# Substitutions in a minibinder against a HicB-like antitoxin

A helical phenylalanine was the landmark of this site, with several binder side chains gathered around it. It belonged to the target, a bacterial protein containing a HicB-like antitoxin domain. All structures and binding outcomes here were predicted by computer, not measured.

Target sequence: MHQYVGLIHKEAGSHFGVSFPDFPGVVTAGATVDEARDLAEEALAFHVEGMIKDGKAVPLPTKLEQIRADPAHPVWSAILVPLKIN

Starting minibinder, 83 residues: SRELRRRIEEVLARLENRMEYTLIDLVWEMGELLKLAKKAGVSQTAHTLINELGEVVDAGISPELKKRRQELVKQIREQLKKE

This is the structural model for those sequences.
Amino acid sequence: MHQYVGLIHKEAGSHFGVSFPDFPGVVTAGATVDEARDLAEEALAFHVEGMIKDGKAVPLPTKLEQIRADPAHPVWSAILVPLKIN
Amino acid sequence: SRELRRRIEEVLARLENRMEYTLIDLVWEMGELLKLAKKAGVSQTAHTLINELGEVVDAGISPELKKRRQELVKQIREQLKKE
Repeated sequence: MHQYVGLIHKEAGSHFGVSFPDFPGVVTAGATVDEARDLAEEALAFHVEGMIKDGKAVPLPTKLEQIRADPAHPVWSAILVPLKIN
Repeated sequence: SRELRRRIEEVLARLENRMEYTLIDLVWEMGELLKLAKKAGVSQTAHTLINELGEVVDAGISPELKKRRQELVKQIREQLKKE
């Protein structure tokens, strides 16, 4: 089972966003880190299931140490999110 | 279900019609759409369109991206009517 890095961004107010460096377009938000993480797991599964059914290659996980910082989107924390499909 | 389909249309209408959005507002709505679409078990065609919408939302905010978002919302709505 592959695990992908999810980058947690703390937004103004009390919102947390999650993005995936390996999957442009998989973004979620939650009122808490736990909610954002749970929604990110669901969003990742949804997105990748669609890619597989479209016959697209699923990238191998990029390791956290290989992920370059983006000063326009400061990272609050990083998590590992399991890909749960099938 | 009929309730899931109604809720999906409400999200699509907000994504299409709201004149001013911040990025976090769009991401919030996109997350709700993904959750509802997963529960509804949408077709592969709708699934592909919804993934494309996520890519447009993730790309940011601009007049061009707004137009692409609105176009994708219309396509998703039309596809869901067939299902």

The binder's second and third helices faced the target and met at that phenylalanine, F46. Each design was compared with the working design, the best so far, which was initially the starting sequence.

## N51H

N51H ranked far worse. Binder N51, in the third helix, had hydrogen-bonded to both the backbone and the side chain of target H47. Histidine gave no reliable model of the complex, perhaps because a ring could not reproduce the geometry of the small amide.

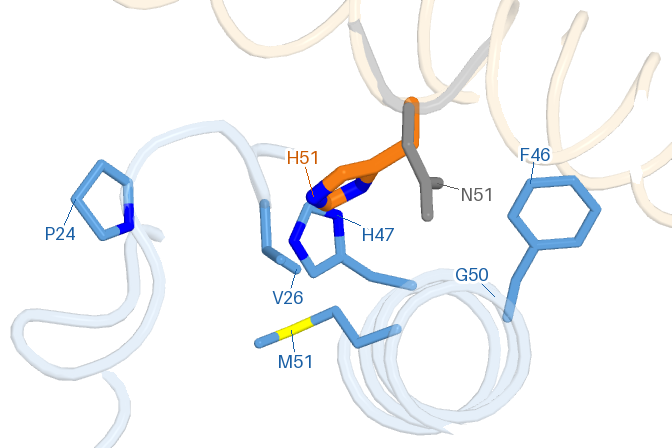
N51H overlaid on the earlier pose, with the old side chain gray, the new one orange and target residues, including F46, H47 and G50, blue. Only one of the repeated predictions is pictured each time, with dashes for its possible hydrogen bonds; only those that persist from model to model count as bonds in the text.

## N51M

N51M came out far behind in the prediction. Methionine lacks the amide that had bonded to target H47, a likely reason why the binder found no dependable placement.

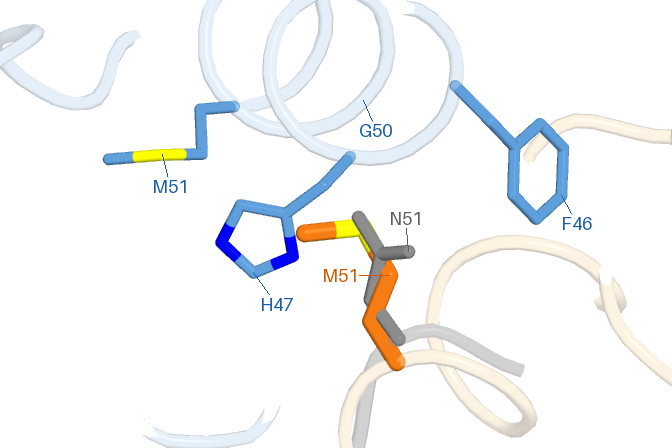
N51M beside target F46, H47, G50 and M51.

## W28F + H47F

Together, W28F + H47F were predicted to weaken binding greatly. Binder W28, in the second helix, had rested against target H15, A29 and G30. Binder H47, in the third, had touched target F46, E49 and G50 and hydrogen-bonded to the F46 backbone. Phenylalanine shrank one side chain and removed the other's polar atoms, but the new pose was uncertain and the effects could not be separated.

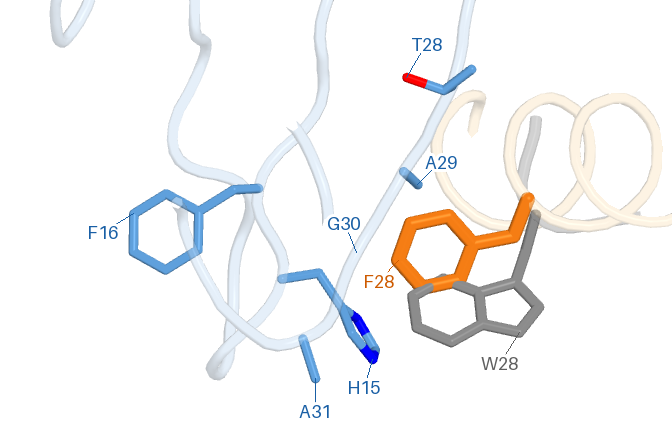
W28F overlaid on the earlier pose near target H15, A29 and G30.

## D58S

D58S ranked worse. From the third helix, binder D58 had contacted target G25 and V27, with a hydrogen bond to the G25 backbone. Serine may have been too short to reach that loop, although no trustworthy structure emerged to show it.

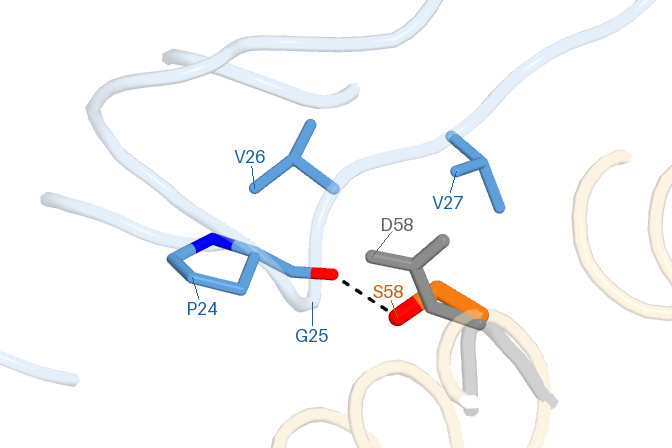
D58S beside target P24, G25, V26 and V27.

## E55Q + D58Y

The prediction put E55Q + D58Y far behind. Both acidic binder residues had lain against target G25, and their replacements could not be placed reliably. Lost charge or crowding by the tyrosine ring could each have contributed.

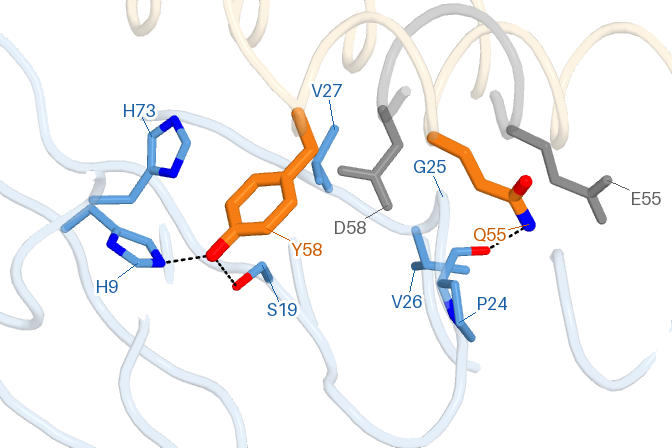
E55Q + D58Y near target P24, G25, V26 and V27.

## I24S + H47F

I24S + H47F ranked far worse. Binder I24, in the second helix, had touched target E11, and serine offered less packing surface. Phenylalanine again could not supply the hydrogen bond to target F46. With the binding mode unresolved, neither substitution could be blamed alone.

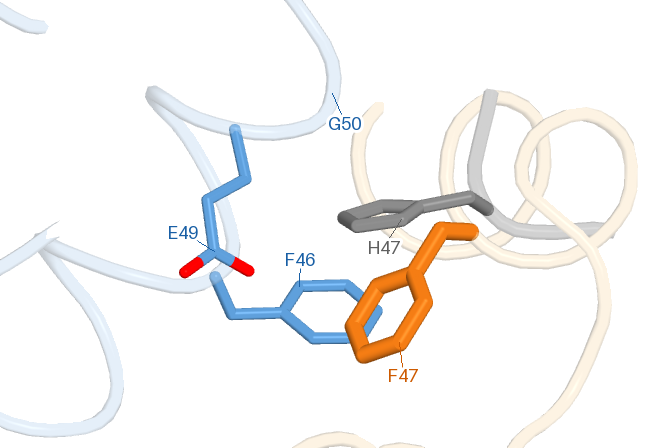
H47F overlaid on the earlier pose beside target F46, E49 and G50.

## Q44P

Q44P left predicted binding about unchanged and was not kept. Binder Q44, in the third helix, had leaned on target K53 and hydrogen-bonded to target D54 and the G50 backbone. Proline made no lasting contact, which suggested that some modelled hydrogen bonds were worth little.

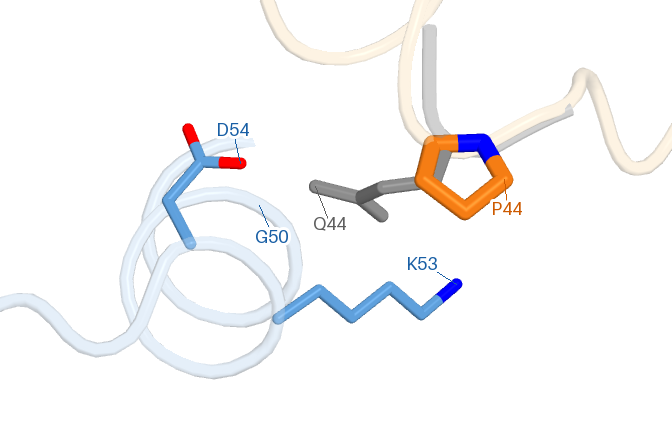
Q44P beside target G50, K53 and D54.

## N51Y

N51Y was predicted to weaken binding sharply. A bulky ring replaced the amide that had held target H47, and no convincing complex formed. Like histidine and methionine, tyrosine probably lacked the right combination of size and hydrogen-bond geometry.

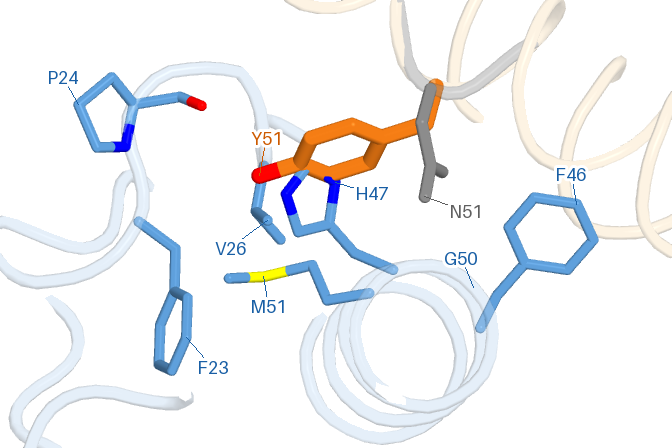
N51Y overlaid on the earlier pose among target F23, F46, H47 and M51.

## W28E + H47F

W28E + H47F came out far behind in the prediction. Glutamate put a charge where tryptophan had covered target H15, A29 and G30, and the pose became uncertain. Every pair containing H47F had now fared poorly, casting suspicion on it without isolating it.

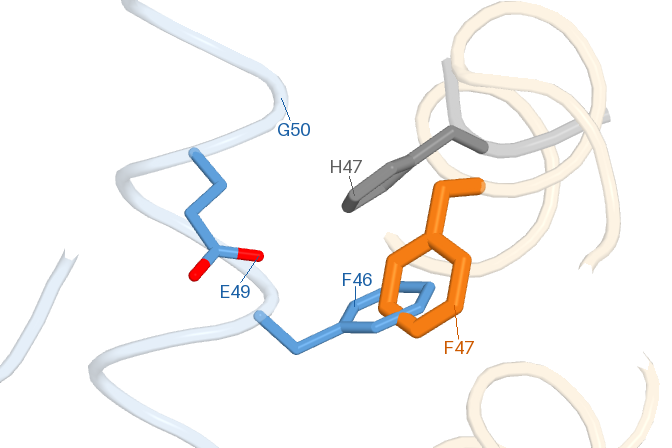
H47F superimposed on the earlier pose near target F46, E49 and G50.

## H47L

On its own, H47L ranked far worse. Leucine could in principle pack against target F46 but could not hydrogen-bond to its backbone, and the binder had no settled position. This isolated the importance of binder H47, probably owed to its polar ring.

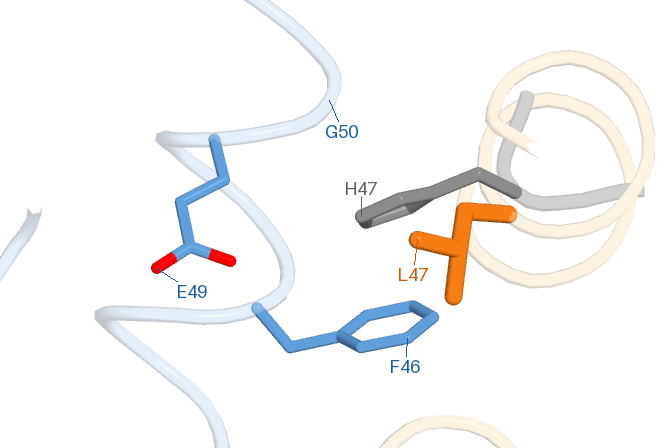
H47L beside target F46, E49 and G50.

## D58T

Weaker binding was predicted for D58T. Like serine, threonine offered a short, neutral side chain and yielded no reliable pose. Both results suggested that aspartate's reach or charge suited the loop around target G25.

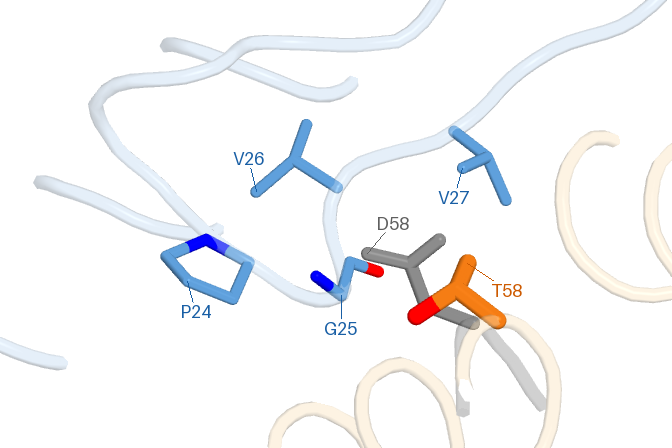
D58T beside target P24, G25, V26 and V27.

## L34M + N51L

L34M + N51L ranked worse. Binder L34, in the second helix, had packed against target A43 and F46, and methionine kept that position nonpolar. Leucine at binder position 51 could not hydrogen-bond to target H47. The complex was poorly defined, and this pair alone could not apportion the loss.

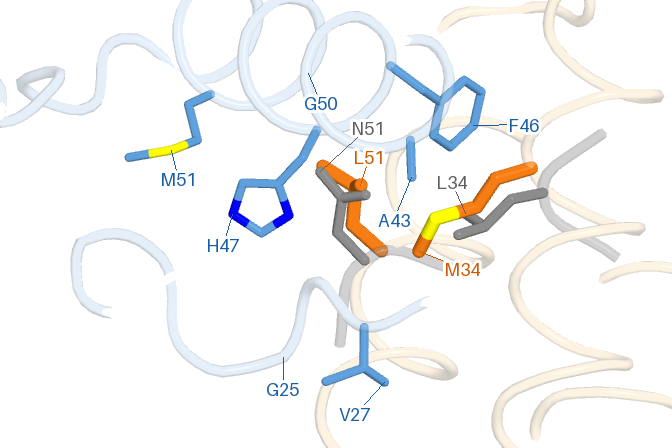
L34M + N51L near target A43, F46, H47 and G50.

## L34M

L34M alone came out far ahead in the prediction and became the working design. Methionine touched target A43 and F46 just as leucine had, but its longer, flexible chain may have fitted them better. Elsewhere, binder I24 gained contact with target A29 and binder K35 with target L39 and E42, while binder Q44 lost its bond to the target G50 backbone. The preceding loss thus traced to N51L, which had masked a favorable substitution.

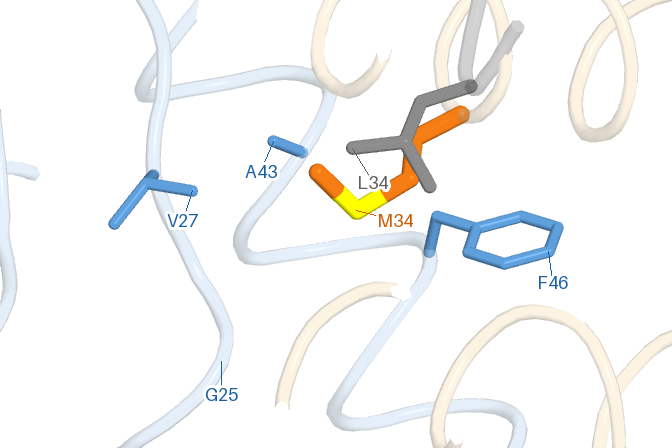
L34M beside target G25, V27, A43 and F46.

## V27A

Added to L34M, V27A was predicted to strengthen binding greatly and was carried forward. In the binder's second helix, alanine kept valine's contacts with target strand residues V27 and T28. Binder M30 now reached target V27 too, so the smaller side chain may have let the helix settle closer. The gain came even though binder I24 lost contact with target E11 and A29, and binder Q44 lost a hydrogen bond to the target K53 backbone.

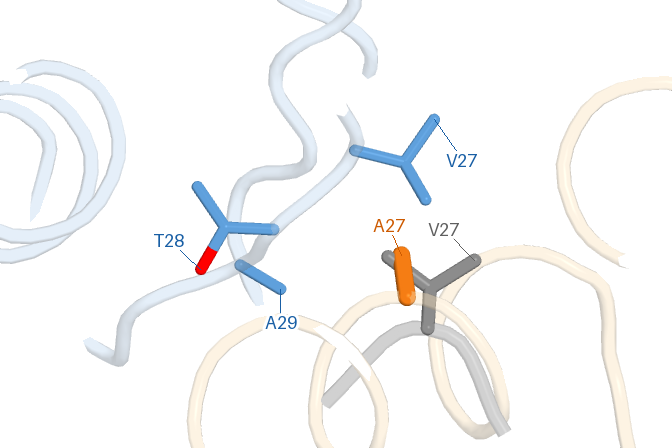
V27A facing target V27, T28 and A29.

## A27G

A27G ranked about level with the working design, so alanine stayed. Where alanine had packed against target V27 and T28, glycine only grazed them and A29. Removing the last methyl group apparently offered no further advantage.

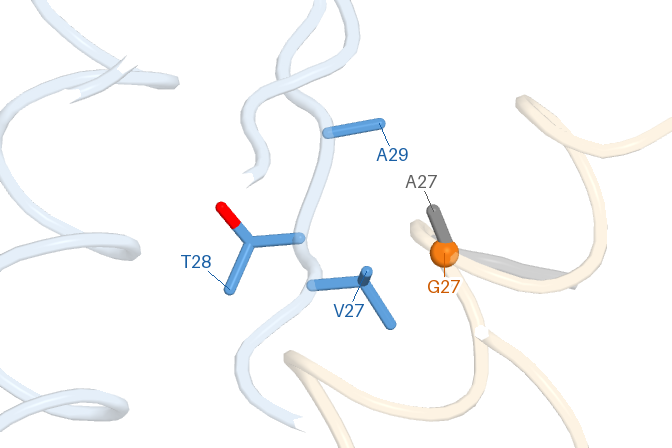
A27G facing target V27, T28 and A29.

## E20G + K35R

E20G + K35R ranked better, and both joined the working design. Binder position 20, in a loop, had no persistent target contact before or after. In the second helix, binder K35 had touched target L39 and E42, whereas arginine touched only E42. Arginine may have suited that acidic neighbor, or glycine may have eased the loop, but the contacts did not explain the gain.

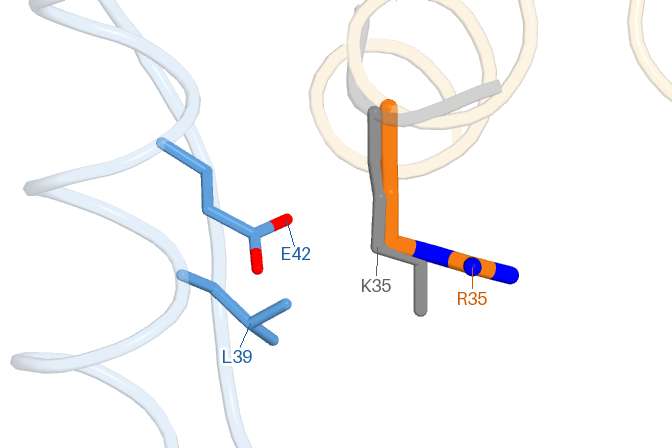
K35R beside target L39 and E42.

## H47N + N51S

H47N + N51S fell far behind in the prediction and was not kept. The original residues had hydrogen-bonded to target F46 and H47, and their shorter replacements gave no dependable complex. Polarity alone seemed insufficient, though the two effects could not be separated.

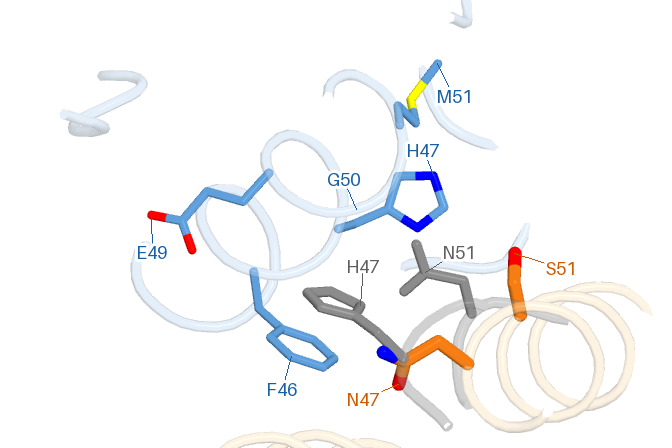
H47N + N51S near target F46, H47, E49 and G50.

## L34M + V27A + E20G + K35R

The best design overall carried these four substitutions and ranked far better than the start, with a confidently predicted interface.

Final sequence: SRELRRRIEEVLARLENRMGYTLIDLAWEMGELMRLAKKAGVSQTAHTLINELGEVVDAGISPELKKRRQELVKQIREQLKKE

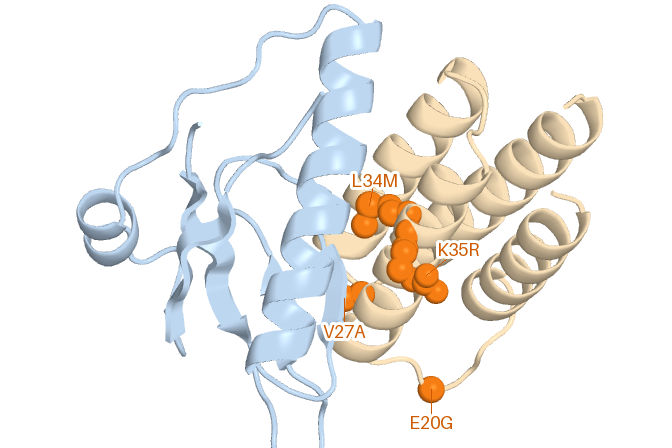
The final complex, with the target pale blue, the binder pale orange and the substitutions E20G, V27A, L34M and K35R as orange spheres.

## What this target wants from a binder

The predictions favored nonpolar packing around target F46, flanked by precise hydrogen bonds. Binder M34, A37, K38, H47 and I50 surrounded that residue, with methionine preferred over leucine at position 34. Against the target strand, a small residue at binder position 27 ranked best, alanine or glycine alike. Binder W28 covered target H15 and A29 but was never changed alone, and binder G20 and R35 were supported only as a pair.

The favored polar anchors were binder H47 for the target F46 backbone, binder N51 for target H47, and binder D58 for the target G25 backbone. Binder Q44 appeared dispensable. The predictions argued against valine's bulk at binder position 27, nonpolar residues at 47, larger or nonpolar residues at 51, short hydroxyl side chains at 58, and shortening 47 and 51 together.